# Reading a nanobody interface, mutation by mutation

The starting design is a 119-residue nanobody that sits against the helices and adjoining loops of a glyoxalase/bleomycin resistance/dioxygenase family protein from Gammaproteobacteria. All structures and binding effects here are computer predictions, not measurements.

Target sequence: MKPTAILIHVPNVAEGVVWYQQAFPQARAEYLPEFDFTLLHVGDFTIEVVQADEKVSEGKKGTVLYWQVKSLDAALEYLTSIGAKLYRGPMLIDGNNRMCQLEDPFGNLIGLKGQ

Starting nanobody: QVQLVESGGGLVQAGGSLRLSCTASGRTSSIKAMAWFRQAPGKEREFLATVLLILDKTYYMDSVKGRFTISRDKGKNTVYLQMDSLKPEDTAVYYCTAALDFLDGLLYWGQGTQVTVSS

Predicted starting complex, target first:
């Protein structure tokens, strides 16, 4: 079993894609014209921004994906400068490693781990 | 390269108002967001407010929401921070930032402008 994608449910896909491209500037965008859909590639993993509906929507409960960063402070400053909001932490996990959670502008959580 | 110049800092009495300006120059077409941070003596920098230039949306730290307003002049690559009902606790150096797409997720920072709120 291999991790392959995260689906991020948002109220407006066009706005969500713009924001996630800014949040992950190293991601490679691939437009799929047959589906009118944009994949955001982070290596072999994809961020997939999809339309929320009444069964599956944005939220702060349940699963949170964590991303490794070099500097937690720098990543936190960057993401808050583009509209993310610190939700939980920062807190120490081990040695100099810390973690936090940010709320994206749509009401989903993004986890960060780093020094 | 992007250069940011803040202005409008100064001394103001508690309950007063101040308007900060930040003008961007250089490769301004690459800017995706402009934001304000502050740093009080002996404290870490803290985010205050941002405007997303593509989505044309604003976000605020909860503690300043309702007192501080970020706005922009689209024609001049300028953002403003209107600060009302100022408190001595708002005394800090205020920094403008710019977020660009092609950098390693790093912010460009202005030199900062001092705001001092006396009681």
């Amino acid at each position: 079993m291999k991790p392959t994608a995260i689906l991020i449910h948002v109220p407006n896909v066009a706005e969500g894609v713009v924001w996630y491209q800014q949040a992950f500037p190293q991601a490679r965008a691939e437009y799929l014209p047959e589906f009118d859909f944009t994949l955001l590639h982070v290596g072999d993993f994809t961020i997939e921004v999809v339309q929320a509906d009444e069964k599956v929507s944005e939220g702060k409960k349940g699963t949170v994906l964590y991303w490794q960063v070099k500097s937690l402070d720098a990543a936190l400053e960057y993401l808050t400068s583009i509209g993310a909001k610190l939700y939980r932490g920062p807190m120490l996990i081990d040695g100099n490693n810390r973690m936090c959670q940010l709320e994206d502008p749509f009401g989903n959580l993004i986890g960060l781990k780093g020094q | 390269q992007v250069q940011l110049v803040e202005s409008g800092g100064g001394l103001v009495q508690a309950g007063g108002s101040l308007r900060l300006s930040c003008t961007a120059s250089g490769r301004t077409s690459s800017i995706k967001a402009m934001a304000w941070f502050r740093q009080a003596p002996g404290k870490e920098r803290e985010f205050l407010a941002t405007v997303l230039l593509i989505l044309d949306k604003t976000y605020y730290m909860d503690s300043v929401k309702g007192r501080f307003t970020i706005s922009r002049d689209k024609g001049k690559n300028t953002v403003y921070l209107q600060m009302d009902s100022l408190k001595p606790e708002d005394t800090a150096v205020y920094y403008c930032t710019a977020a660009l797409d092609f950098l390693d997720g790093l912010l460009y920072w202005g030199q900062g402008t001092q705001v001092t709120v006396s009681s």

Residues are numbered sequentially along each chain, not by an antibody scheme.

The nanobody's framework and all three CDR loops take part. Its A33, A35, F37, F47, T50, L107 and W109 gather around the target helix that carries E77 to I82. In CDR2, I54 and L55 rest on V18 of another target helix, and in CDR1, K32 lies against the target's Q22. Salt bridges join the binder's R45, K57 and D62 to the target's E77, E15 and K85, respectively.

Each step mutates the current lead, meaning the best design so far, and is compared with it.

## Step 1: T50F

What happens when a small polar residue in CDR2 becomes aromatic?

Result: T50F ranks far worse. The binder's T50 packs against the target's S81 and hydrogen-bonds to its backbone, whereas the mutant cannot be placed on the target with confidence. Phenylalanine has no hydroxyl and needs much more room, and either could explain the drop.

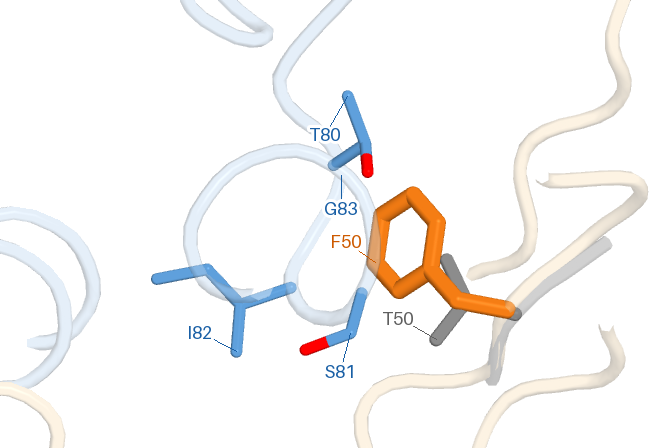
T50F overlaid on the earlier pose near the target's T80 to G83, with the old side chain gray, the new one orange and target residues blue. Only one of the repeated predictions is pictured each time, with dashes for its possible hydrogen bonds; the text goes by what most predictions agree on, which may be fewer bonds.

## Step 2: A99M + D101A

How does CDR3 respond to lengthening one side chain and stripping the charge from another?

Result: The pair is predicted to diminish binding sharply. The binder's A99 only grazes the target's Y78, S81 and I82, and D101 grazes P25. No reliable pose emerges for the mutant. Methionine may crowd the helix, but the two effects cannot be separated.

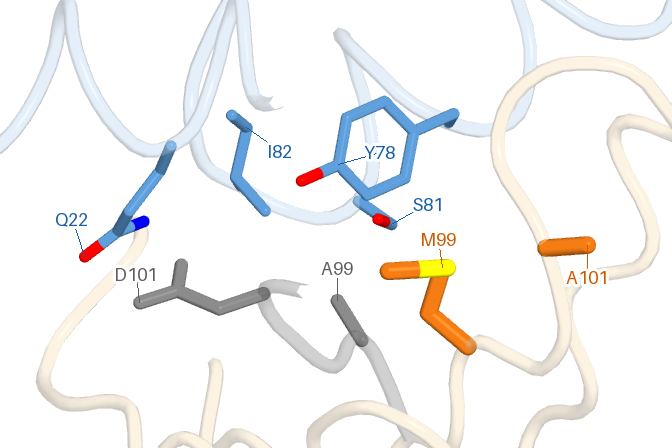
A99M + D101A with the target's Q22, Y78, S81 and I82.

## Step 3: L107W

What does tryptophan do in place of this CDR3 leucine?

Result: L107W ranks much worse. The binder's L107 lies across the target's E77, Y78 and S81, and with tryptophan the binding mode becomes uncertain. The broad, rigid ring probably fits that stretch of helix less well.

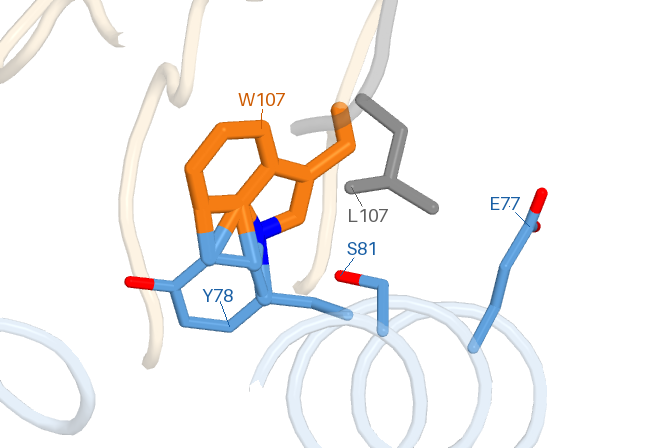
L107W beside the target's E77, Y78 and S81.

## Step 4: L107P

How does proline fare at the same position?

Result: Predicted binding falls steeply, and no dependable complex is found. Proline lacks leucine's reach toward the target's E77, Y78 and S81, and it constrains the backbone. With both a larger and a smaller residue losing, leucine's particular shape seems to matter.

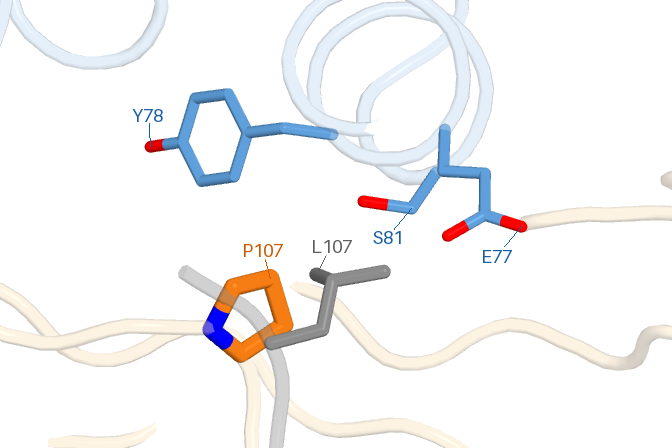
L107P superimposed on the earlier pose, with the target's E77, Y78 and S81.

## Step 5: A33Y + T97L

What follows from enlarging one residue in CDR1 and another in CDR3?

Result: This combination ranks far worse. The binder's A33 packs against the target's I82, while T97 just brushes S81. The mutant's placement is uncertain. Crowding is plausible, though this step alone cannot assign it to either mutation.

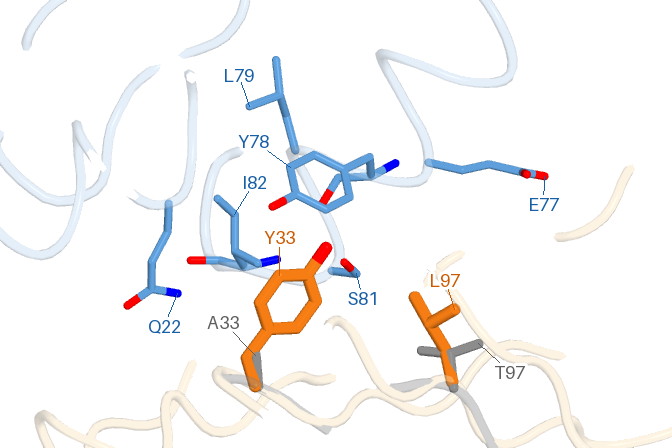
A33Y + T97L overlaid on the earlier pose, near target residues including Y78, S81 and I82.

## Step 6: A33Y

What does the tyrosine do on its own?

Result: A33Y alone is predicted to diminish binding greatly, again leaving no trustworthy pose. It is therefore enough to account for the previous loss, and the effect of T97L stays unknown. The space beside the target's I82 probably holds a methyl group more easily than a ring.

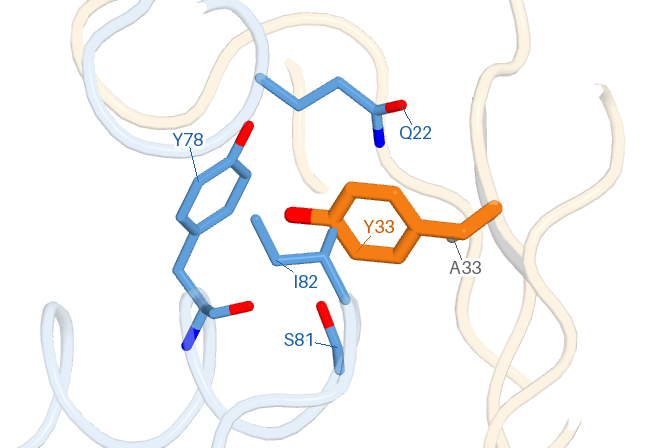
A33Y superimposed on the earlier pose, with the target's Q22, Y78, S81 and I82.

## Step 7: A35K

How does a long, charged side chain compare with alanine at this CDR1 position?

Result: The lysine variant ranks far below the current lead. The binder's A35 packs against the target's S81, but the mutant has no convincing placement. Although the target's acidic E77 is nearby, fitting lysine in would likely mean crowding the helix and burying a charge.

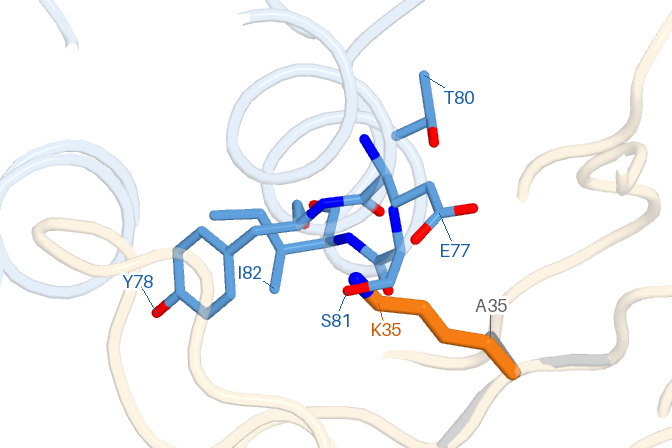
A35K overlaid on the earlier pose, among the target's E77, Y78, T80, S81 and I82.

## Step 8: G105I

What happens when a CDR3 glycine gains a branched, hydrophobic side chain?

Result: G105I ranks much worse. The binder's G105 makes only faint contact with the target's P25 and Y78, and the isoleucine variant yields no reliable complex. Branching right next to the backbone may suit this loop poorly.

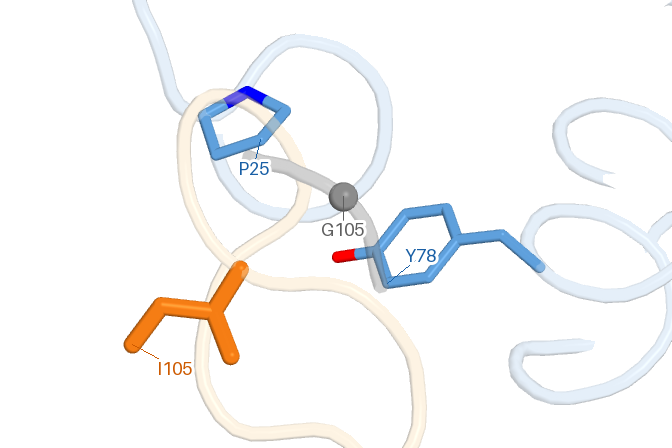
G105I superimposed on the earlier pose, beside the target's P25 and Y78.

## Step 9: G105Y

And what happens with tyrosine there?

Result: G105Y is predicted to boost binding greatly and becomes the current lead. Where glycine hardly reached the target, Y105 packs against its P25, A75, Y78 and L79 and hydrogen-bonds to the backbone of A23. A flat ring with a polar tip appears well matched to this mostly nonpolar site. The contrast with isoleucine suggests that hydrophobic bulk alone is not enough.

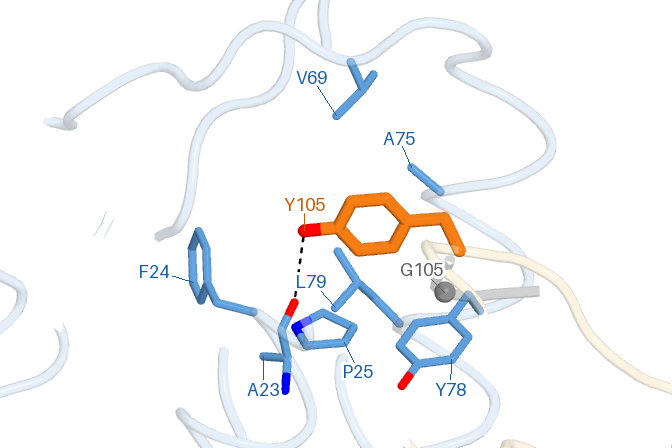
G105Y among target residues including A23, P25, A75, Y78 and L79.

## Step 10: K57Y + Y59D

How does the G105Y design respond to exchanging charged and aromatic residues in CDR2?

Result: The double mutant ranks far worse. In the current lead, K57 forms a salt bridge with the target's E15, and Y59 packs against the target's G83 and P105. The mutant cannot be positioned confidently. It gives up both the lysine's charge and the ring at 59, and puts an acid near E15, but no single cause is isolated.

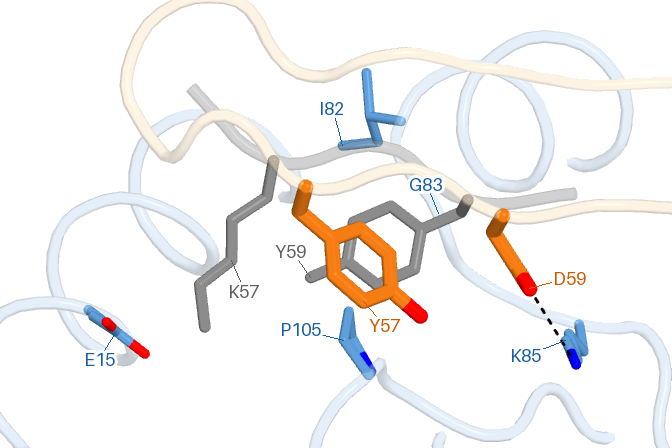
K57Y + Y59D with the target's E15, I82, G83, K85 and P105.

## Step 11: K57I + D101P

What comes of replacing charged residues in CDR2 and CDR3 with nonpolar ones?

Result: This pair ranks better, and both mutations join G105Y in the current lead. The binder's I57 trades the salt bridge for packing against the target's E15 and V18, while P101 settles onto P25, which aspartate only skimmed.

Elsewhere, the binder's Y59 gains a hydrogen bond to E15, F37 reaches T80 and L52 reaches W19. Packing is lost between its T50 and S81, L55 and E15, and L107 and Y78. Neither mutation can take sole credit, but the salt bridge is evidently dispensable in this combination.

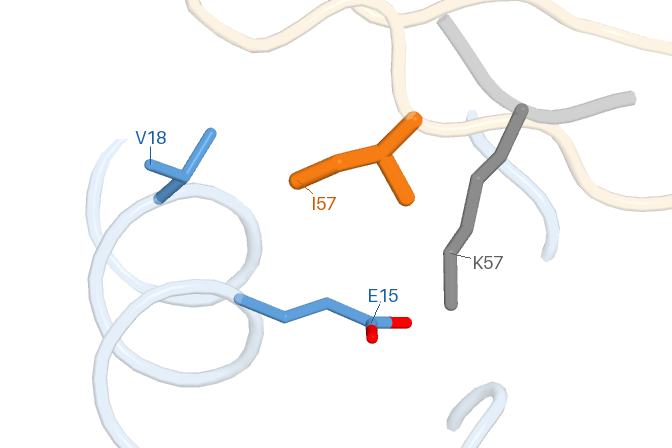
K57I beside the target's E15 and V18.

## Step 12: L106E

What does a negative charge do at this CDR3 position?

Result: The ranking is essentially unchanged, so the current lead keeps its leucine. Either side chain at binder position 106 makes only glancing contact with the target's Y78. The position probably faces mostly away from the interface, which would explain its tolerance.

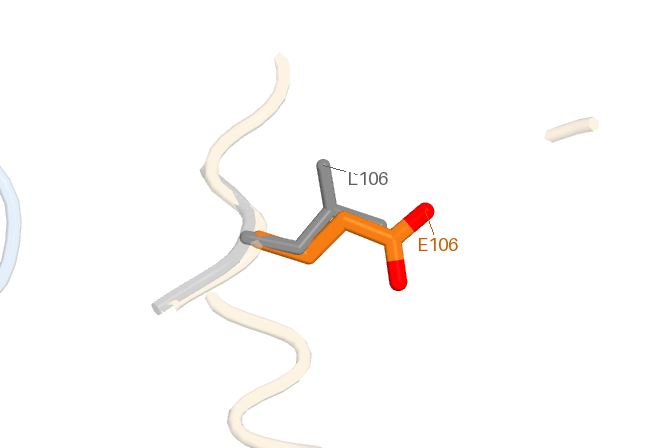
L106E, with no target residue close enough to be drawn.

## Step 13: F102N

How does a small amide compare with an aromatic ring in CDR3?

Result: F102N is predicted to boost binding and is carried forward. The binder's F102 only brushes the target's P25, and N102 only brushes P25 and Y78, so direct contacts do not explain the gain.

Elsewhere, the binder's K32 gains a backbone hydrogen bond to Q22, T50 regains its packing on S81 and Y105 reaches A74, while P101 loses its packing on P25. The loop may be settling differently.

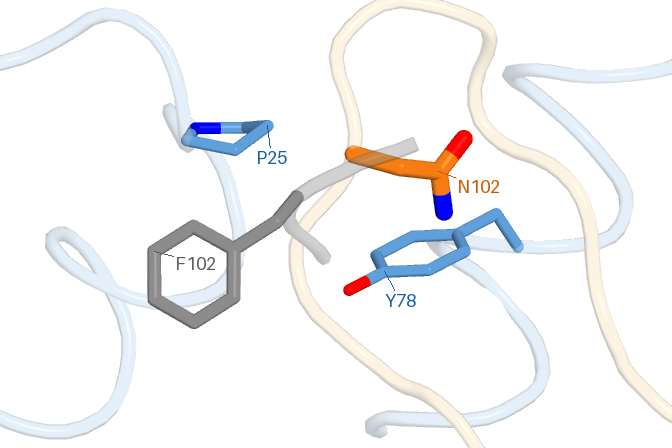
F102N near the target's P25 and Y78.

## Step 14: L55F

What happens when one hydrophobic residue replaces another in CDR2?

Result: L55F ranks far worse. The binder's L55 packs against the target's A14 and V18, but phenylalanine keeps only V18. The backbone hydrogen bond from K32 to the target's Q22 also disappears, as does the packing of F37 on T80 and L52 on W19. The ring may be shifting the nanobody's seating.

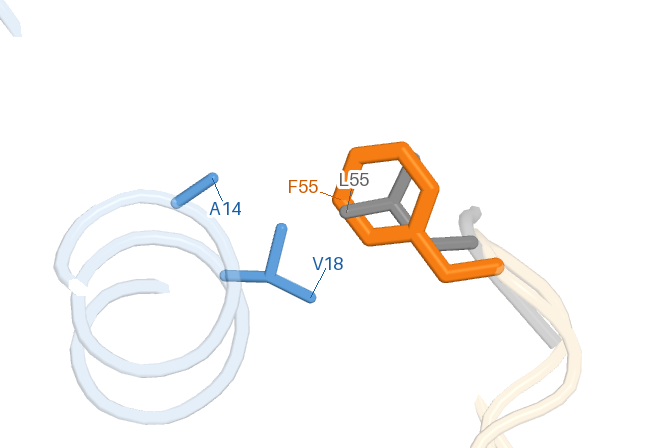
L55F with the target's A14 and V18.

## Step 15: Y105A

What is the effect of trimming the CDR3 tyrosine to alanine?

Result: Y105A is predicted to diminish binding. Alanine still packs against the target's Y78 but loses P25, A74, A75, L79 and the hydrogen bond to A23. The binder's D104 also loses a salt bridge with K70, and T50 and L107 lose their packing on S81 and Y78, respectively. A new contact from the binder's F47 to G83 does not compensate. This supports the view that the tyrosine anchors the loop.

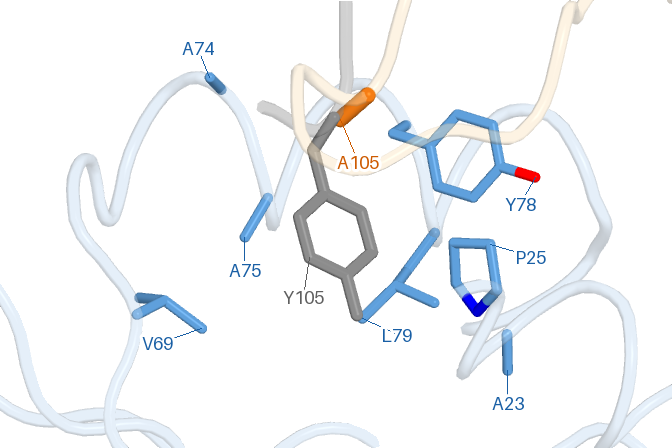
Y105A among target residues including A23, P25, A74, A75, Y78 and L79.

## Step 16: T97P + L107H

How do proline and histidine fare at the two ends of CDR3?

Result: Together they rank much worse, with no credible pose. In the current lead, T97 grazes the target's S81, and L107 packs against E77, Y78 and S81. Proline may disturb the base of the loop, and histidine is more polar than leucine. The loss fits the earlier ones at 107, though either mutation could be responsible.

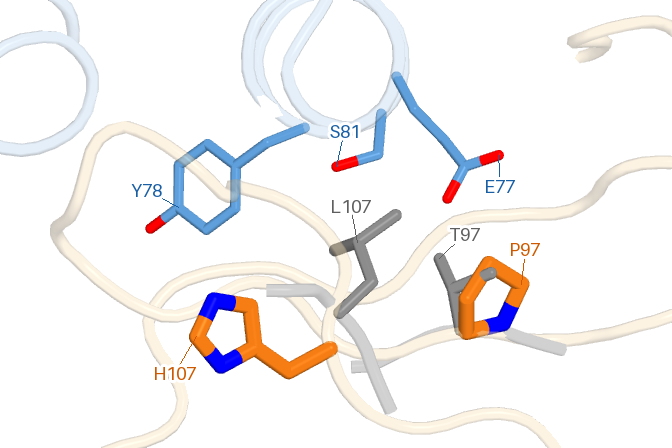
T97P + L107H overlaid on the earlier pose, with the target's E77, Y78 and S81.

## The final design

The best design overall carries K57I + D101P + F102N + G105Y. It ranks far better than the start, and its interface is predicted with confidence.

Final nanobody: QVQLVESGGGLVQAGGSLRLSCTASGRTSSIKAMAWFRQAPGKEREFLATVLLILDITYYMDSVKGRFTISRDKGKNTVYLQMDSLKPEDTAVYYCTAALPNLDYLLYWGQGTQVTVSS

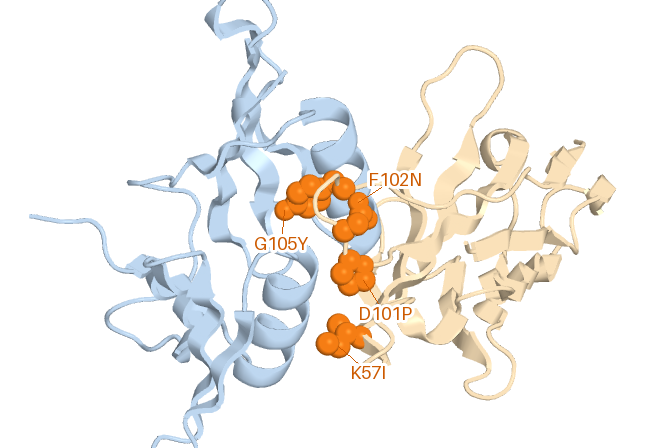
The final complex, with the target pale blue, the binder pale orange and the side chains that differ from the start as orange spheres.

## What this target wants from a binder

The predictions favor tyrosine at binder position 105, with its ring against the target's P25, A74, A75, Y78 and L79 and a hydrogen bond to the backbone of A23. Alanine and isoleucine both do less well there.

Around the target helix bearing S81, they favor keeping the binder's small A33, A35 and T50, along with L107. The framework's F37, F47 and W109 complete this surface, though they were not varied. Avoid rings at 33 and 50, lysine at 35, and tryptophan or proline at 107.

Near the target's A14, E15 and V18, the predictions favor leucine over phenylalanine at binder position 55. The best design also packs I57 against this helix and keeps Y59, which hydrogen-bonds to E15, although I57 was tested only together with P101.

At the edge of the interface, asparagine is favored over phenylalanine at binder position 102, and 106 accepts either leucine or glutamate. Overall, the predictions reward a well-matched side chain at 105 and penalize added bulk where the binder already fits closely.